Client: The target is a DUF488 domain-containing protein from Agathobacter rectalis: MALKEIKTGYFAKTKVYSDNGYRPYSISRITPKGCKCGEIKDLAPSWELLKGYKNGMITSGDYTSKYWQMLSSKDVEILLKEKLITLTPEEKGIVLLCYEKNPEDCHRSILASYCNQKFNMKIEEYDLQKDKNINKDEDKDEYEQIELDL

The starting design is a 93-residue minibinder: QRFRLTRRELKRESRRVVRRSPALSREADRLMERFADLDEDEAVERLLAVASRLPKRRRRDLLVLAALYYYAGGGSDRALRRYRDAINRVARQ

Predicted complex (target, then binder):
């Protein structure tokens, strides 16, 4: 039996991940409407943390530290492994999703670093350049936040 | 003046609310967690209902925080517009 993998990615590519054998799970507080994905809300940053970061009251370094602390208070390894055991034999793993295209702009890279350090996991960003048909189609940004200046 | 709900406005106004009313800010965090598993439209209705029971200034402040939460958390344009309109409705009272 092949070992199941954990990748990170973003919502706009959800279909690519699922078509390539990775079951998608949102780790955002709000999952885009119509996204065909599960949710692991315990891995999303708390509303308090998001508020402080987005309104500029805490720095990106503070955000990283506080999100790391949030993860240490949870049984992250069990949360992830519970999803892995539900996979079919055909599925290669799971992919953990948030909104930002660049993983360094998002908590998913912090989560990957945490798990790799604490549990010796090999979580990495999904390599879109190695999958067929990805470079044939335009990027689909249908889950992008819209600027509200009406 | 009309609240337009720009990113700059949200950051500035929400910072003012957090600094002026830290207890309200903590209660808003608790409300967001309480409604976390609800459908988005239902969660918005519940927040609007809670806000409607507050005095005018606290009502506006809670709605500003709700708008920030939904913006930060990936809320829909519909939800954000509902908060913007509610904020502006408070200003006309």
């Amino acid at each position: 039996m092949a070992l199941k993998e954990i990748k990170t990615g973003y919502f706009a590519k959800t279909k690519v991940y699922s078509d390539n054998g990775y079951r998608p799970y949102s780790i955002s507080r709000i999952t885009p409407k119509g996204c065909k994905c599960g949710e692991i809300k315990d891995l999303a940053p708390s509303w308090e943390l998001l508020k402080g970061y987005k309104n500029g009251m805490i720095t990106s370094g503070d955000y990283t530290s506080k999100y790391w602390q949030m993860l240490s208070s949870k049984d992250v390894e069990i949360l992830l492994k519970e999803k892995l055991i539900t996979l079919t034999p055909e599925e290669k793993g799971i992919v953990l999703l948030c909104y930002e295209k660049n993983p360094e702009d998002c908590h998913r890279s912090i989560l990957a670093s945490y798990c790799n350090q604490k549990f010796n996991m090999k979580i990495e960003e999904y390599d879109l350049q190695k999958d067929k048909n990805i470079n044939k189609d335009e990027d689909k940004d249908e889950y992008e936040q819209i600027e509200l200046d009406l | 003046q009309r609240f337009r709900l720009t990113r700059r406005e949200l950051k500035r106004e929400s910072r003012r609310v957090v600094r002026r009313s830290p207890a309200l800010s903590r209660e808003a965090d608790r409300l967001m967690e309480r409604f976390a598993d609800l459908d988005e439209d239902e969660a918005v209705e519940r927040l609007l209902a809670v806000a409607s029971r507050l005095p005018k200034r606290r009502r506006r402040d809670l709605l500003v925080l709700a708008a920030l939460y939904y913006y930060a958390g990936g809320g829909s344009d519909r939800a954000l517009r509902r908060y913007r309109d509610a904020i502006n409705r408070v200003a006309r009272q």

Where does it sit?

Consultant: Mainly against the target's helical Trp47, Lys51, Lys54 and Asn55, reaching loop residues Arg29 and Ile30 and the C-terminal tail. All structures and binding outcomes here are computed, not measured.

Client: The first mutant changes serine 25 to asparagine in binder helix 2. The serine hydrogen-bonds to target Lys51. Does it retain less predicted affinity than the starting design?

Consultant: Yes, it retains less, and no reliable pose emerges. Asparagine may be too long to preserve that bonding geometry.

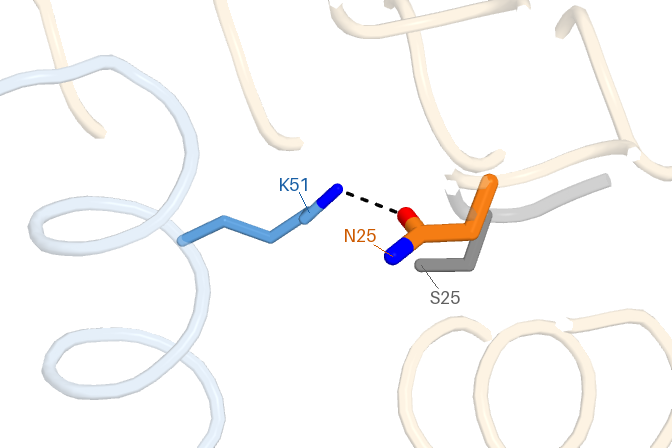
Serine 25 to asparagine beside target Lys51, with the old side chain gray, the new one orange and target residues blue. Here and below, any dashes link polar atoms that lie close in one sampled model; the text counts only contacts that most of the models share.

Client: Glycine 73 in helix 4 makes a backbone hydrogen bond with target Ile30. If I change it to alanine, does predicted binding go down?

Consultant: No, it goes up, making this the running best. Alanine packs against target Arg29, Ile30 and Trp47, although binder Glu33 loses its salt bridge to Arg29. The methyl probably fills a small hydrophobic gap and steadies the helix.

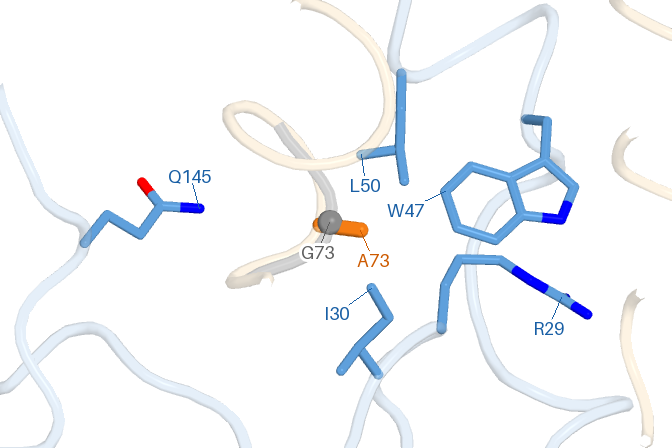
Glycine 73 to alanine, with target Arg29, Ile30 and Trp47.

Client: Alanine 49 in helix 3 has no steady target contact. Does changing it to glutamate give a stronger predicted binder or a weaker one?

Consultant: Neither; it is about equivalent, so alanine stays. Glutamate finds no lasting partner either, which likely explains the indifference.

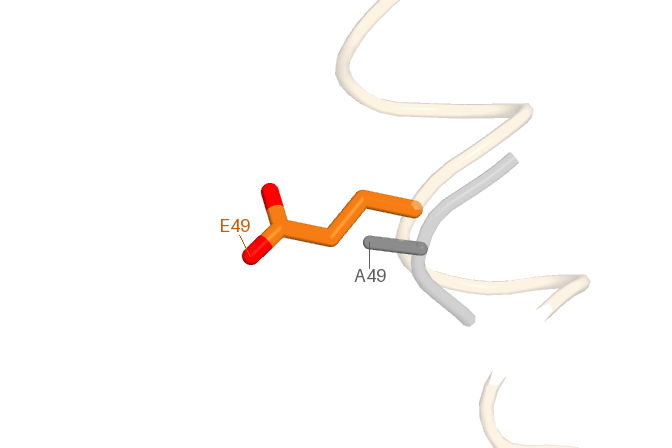
Alanine 49 to glutamate, with no target residue close enough to draw.

Client: Tyrosine 69 in helix 4 lies against target Trp47 and Lys51, hydrogen-bonding to the lysine. Where does changing it to serine land relative to the running best?

Consultant: Far above it in predicted binding, so serine is kept. It still touches Trp47, while binder Ser14 gains a hydrogen bond to target Asn55, binder Asp29 meets Trp47, and the binder's Glu33 salt bridge returns. Removing the ring may let neighboring helices settle better.

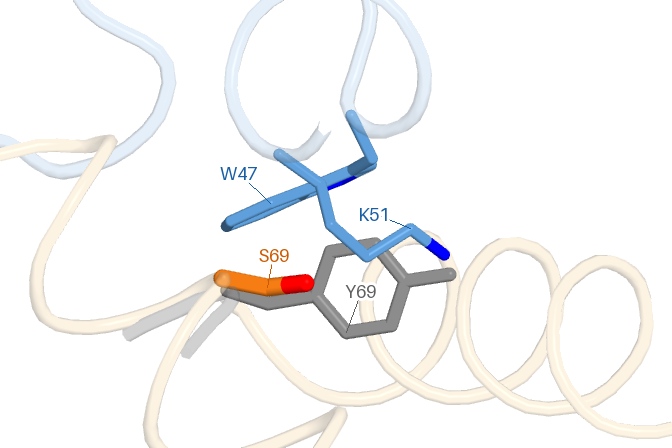
Tyrosine 69 to serine, with target Trp47 and Lys51.

Client: Arginine 7 in helix 1 only grazes target Leu148. Does changing it to lysine leave less predicted affinity?

Consultant: No, the mutant holds more and becomes the running best. Lysine rests against target Asp149 and forms a backbone hydrogen bond with it, perhaps securing the acidic tail.

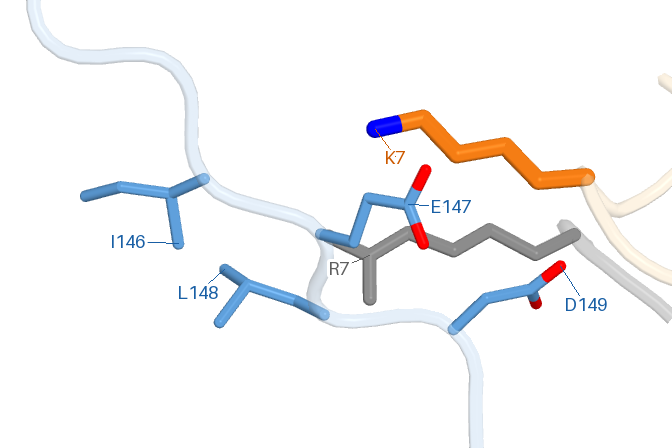
Arginine 7 to lysine, with target Leu148 and Asp149.

Client: Binder alanine 73 now touches target Ile30 and Trp47. If I change it to arginine, does predicted binding fall?

Consultant: Yes, sharply, and the binder cannot be placed with confidence. A space that suits a methyl probably cannot house a long, charged side chain.

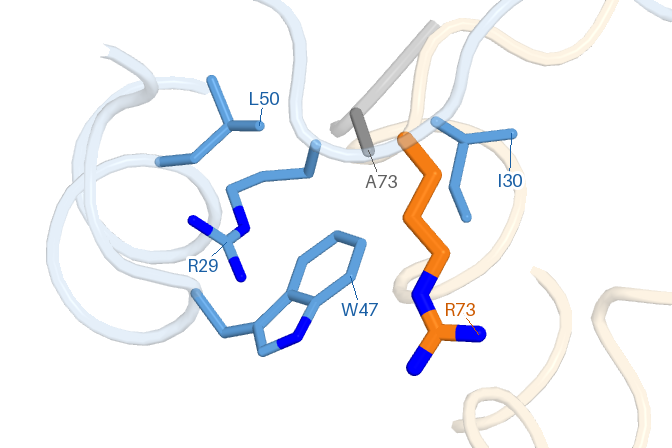
Alanine 73 to arginine, with target Arg29, Ile30 and Trp47.

Client: Alanine 72 in helix 4 nestles against target Leu50 and Lys54. Is the binder stronger or weaker on changing it to leucine?

Consultant: Weaker, by prediction. It adopts a different pose, with leucine touching target Lys4 and making a backbone hydrogen bond there. The original site seems too cramped for it.

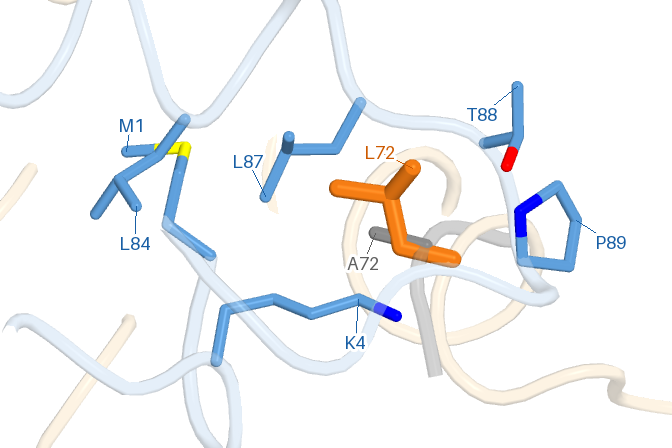
Alanine 72 to leucine, with the old binder laid onto the new pose near target Met1, Lys4 and Leu84.

Client: Glycine 74, in a binder loop, brushes target Tyr99 and Gln145. Where does changing it to leucine land?

Consultant: On par in predicted binding, so glycine stays. Leucine contacts target Ile30 and Tyr99, but the pose shifts and binder Ala36 leaves target Ile30 and Trp47. The gains and losses may cancel.

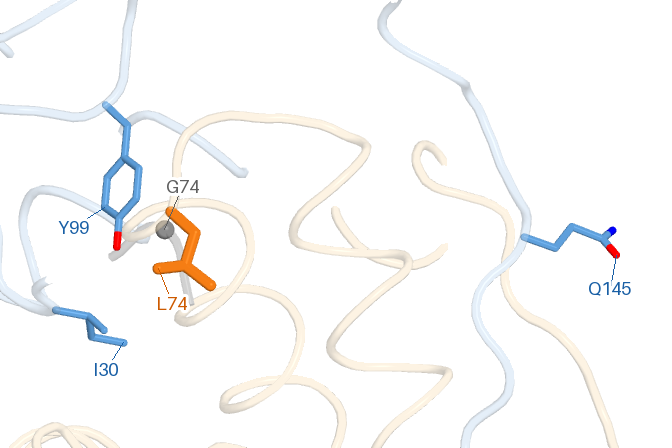
Glycine 74 to leucine, with target Ile30, Tyr99 and Gln145.

Client: Methionine 32 in helix 2 leans on target Trp47. Does changing it to tyrosine leave less predicted affinity?

Consultant: Yes, far less. Tyrosine reaches target Ile30 and Trp47, but binder Ala36 loses Trp47 and binder Ser14 loses its hydrogen bond. The rigid ring may wedge neighboring contacts apart.

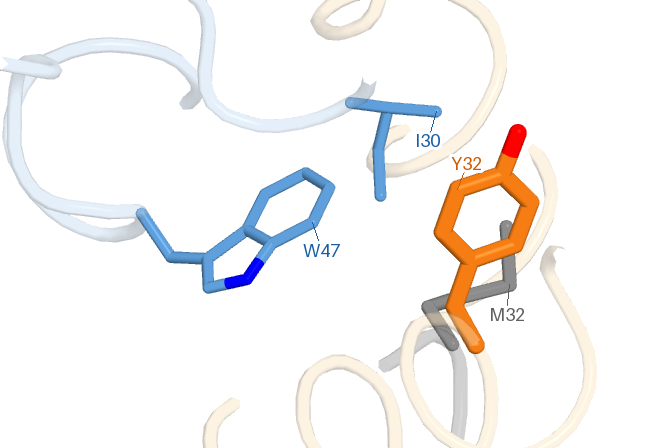
Methionine 32 to tyrosine, with the old binder laid onto the new pose near target Ile30 and Trp47.

Client: Back to binder alanine 72, against target Leu50 and Lys54. If I change it to valine, does predicted binding go down?

Consultant: Yes, it drops steeply, with no dependable pose. As with leucine, bulk is the likely problem, and valine's branching also suits helices poorly.

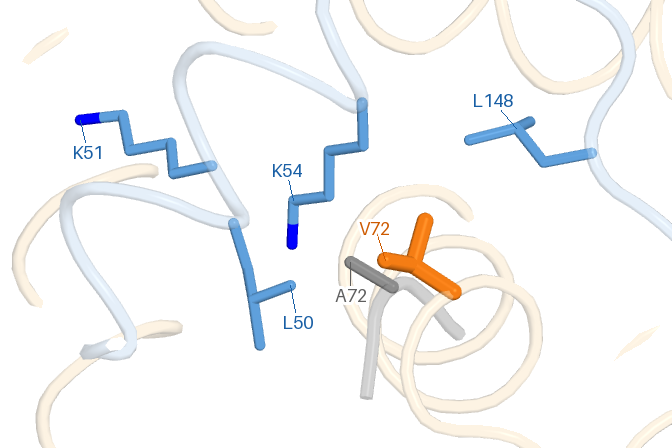
Alanine 72 to valine, with target Leu50, Lys51 and Lys54.

Client: Valine 18 in helix 1 contacts target Met57. Does changing it to proline make a stronger binder or a weaker one?

Consultant: A much weaker one, as modelled. Proline has no steady contact, the pose shifts, and binder Lys11 and Arg15 lose target Lys54 and Asn55, respectively. It probably distorts their helix.

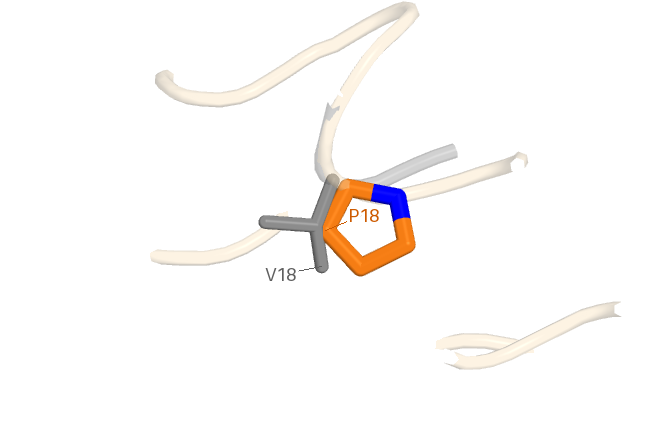
Valine 18 to proline, with the old binder laid onto the new pose and no target residue close enough to draw.

Client: Glutamate 33 in helix 2 forms a salt bridge with target Arg29 and a hydrogen bond with target Trp47. Where does changing it to glutamine land?

Consultant: Far below the running best in predicted binding, with its placement uncertain. Glutamine is similar in size but neutral, suggesting that the negative charge matters.

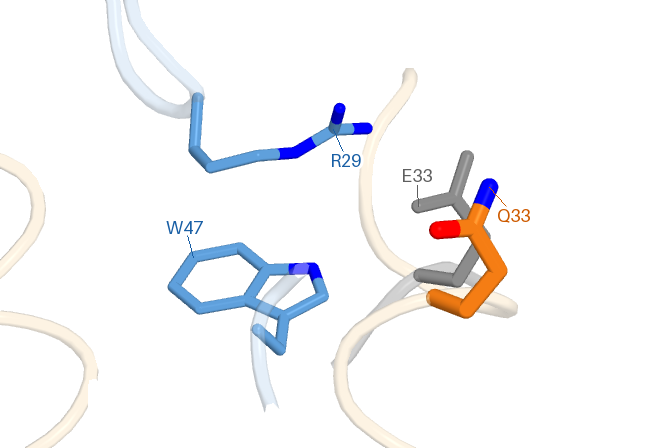
Glutamate 33 to glutamine, with target Arg29 and Trp47.

Client: Tyrosine 71 in helix 4 lies along target Lys54. Does the binder retain less predicted affinity on changing it to valine?

Consultant: Yes, much less. Valine scarcely reaches Lys54, presumably lacking the broad surface that a ring offers lysine's hydrocarbon stem.

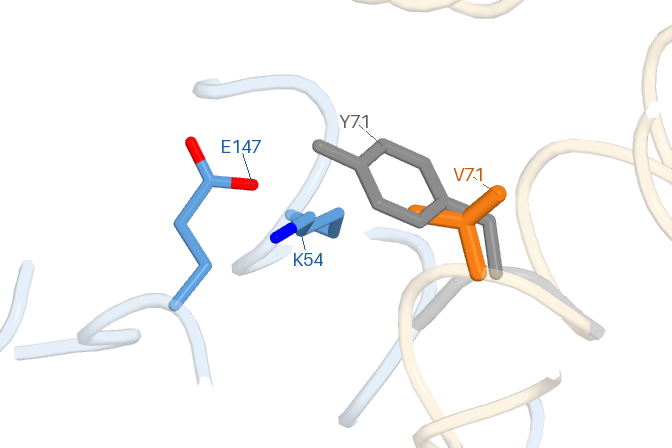
Tyrosine 71 to valine, with target Lys54 and Glu147.

Client: Alanine 36 in helix 2 sits against target Ile30 and Trp47. If I change it to isoleucine, does predicted binding fall?

Consultant: Yes, a long way. Isoleucine keeps only Ile30, and binder Asp29 loses target Glu48, despite new contacts elsewhere. The larger side chain may prop helix 2 away from Trp47.

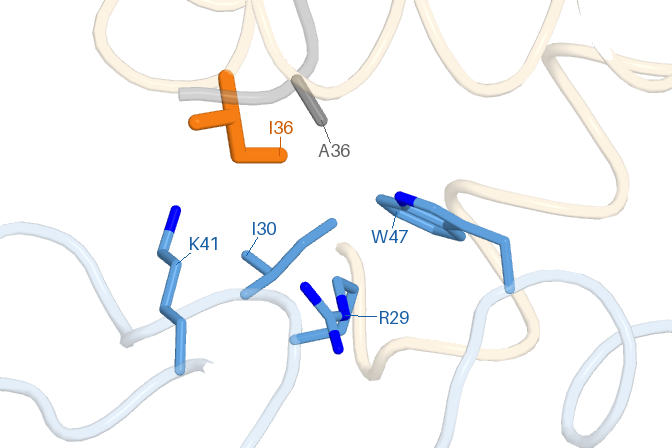
Alanine 36 to isoleucine, with target Ile30, Lys41 and Trp47.

Client: Take binder methionine 32 again, resting on target Trp47. Is the binder stronger or weaker on changing it to valine?

Consultant: Far weaker, by prediction. Valine only skims target Ile30 and Trp47, and binder Ser14 and Val18 lose contacts. Since tyrosine also fares badly, this position seems to need both reach and flexibility.

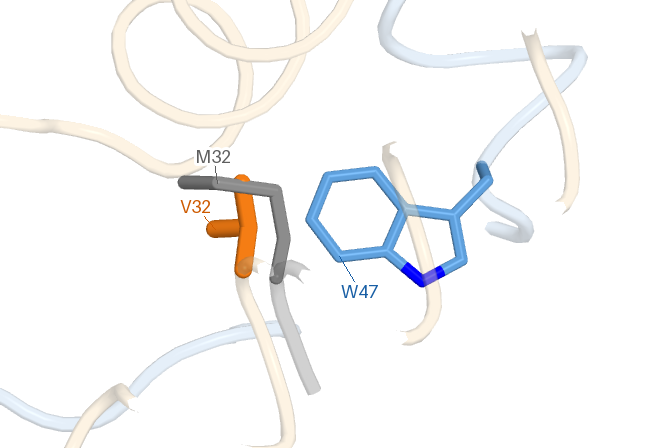
Methionine 32 to valine, with the old binder laid onto the new pose near target Trp47.

Client: Arginine 19 in helix 1 makes glancing contact with target Met57. Where does changing it to isoleucine land?

Consultant: Far below the running best in predicted binding. Isoleucine touches Met57 just as lightly, yet the pose shifts and binder Ser14, Val18 and Asp29 each lose a contact. The local contacts do not explain why.

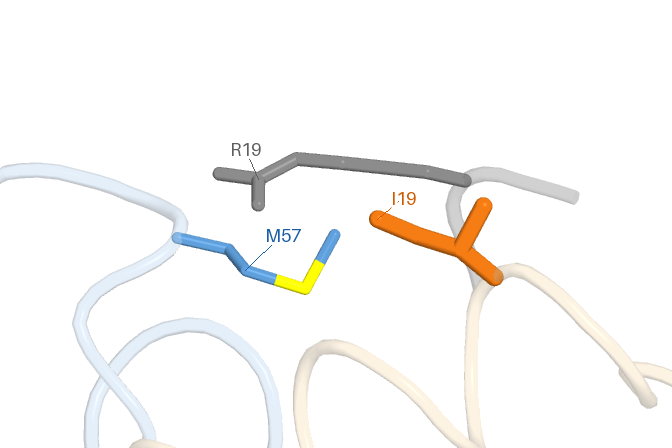
Arginine 19 to isoleucine, with target Met57.

Client: Which design is best overall?

Consultant: The one combining glycine 73 to alanine, tyrosine 69 to serine and arginine 7 to lysine. Its interface is confidently modelled, and its predicted binding far exceeds the start's: QRFRLTKRELKRESRRVVRRSPALSREADRLMERFADLDEDEAVERLLAVASRLPKRRRRDLLVLAALSYYAAGGSDRALRRYRDAINRVARQ

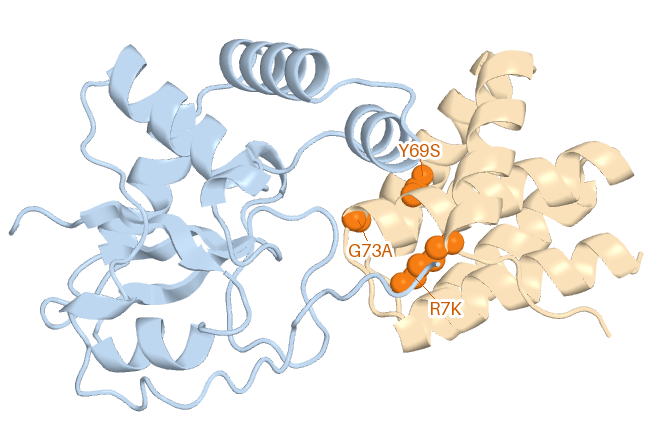
The final complex, with the target pale blue, the binder pale orange and side chains that differ from the start as orange spheres.

Client: What does this target want from a binder?

Consultant: The predictions favor a close fit around target Ile30 and Trp47, supplied by the binder's small Ala36, Ser69 and Ala73 and flexible Met32. Against target Lys54, they favor the binder's small Ala72 and aromatic Tyr71, alongside Leu68.

Polar contacts surround that core: the binder's negative Glu33 pairs with target Arg29, its Ser25 and Asp29 with target Lys51, its Ser14 and Arg15 with target Asn55, and its Lys7 with target Asp149.

On the binder, the predictions discourage bulk at 36, 72 and 73, tyrosine or valine at 32, asparagine at 25, glutamine at 33, proline at 18 and isoleucine at 19. A larger side chain can gain a contact of its own while costing its neighbors theirs.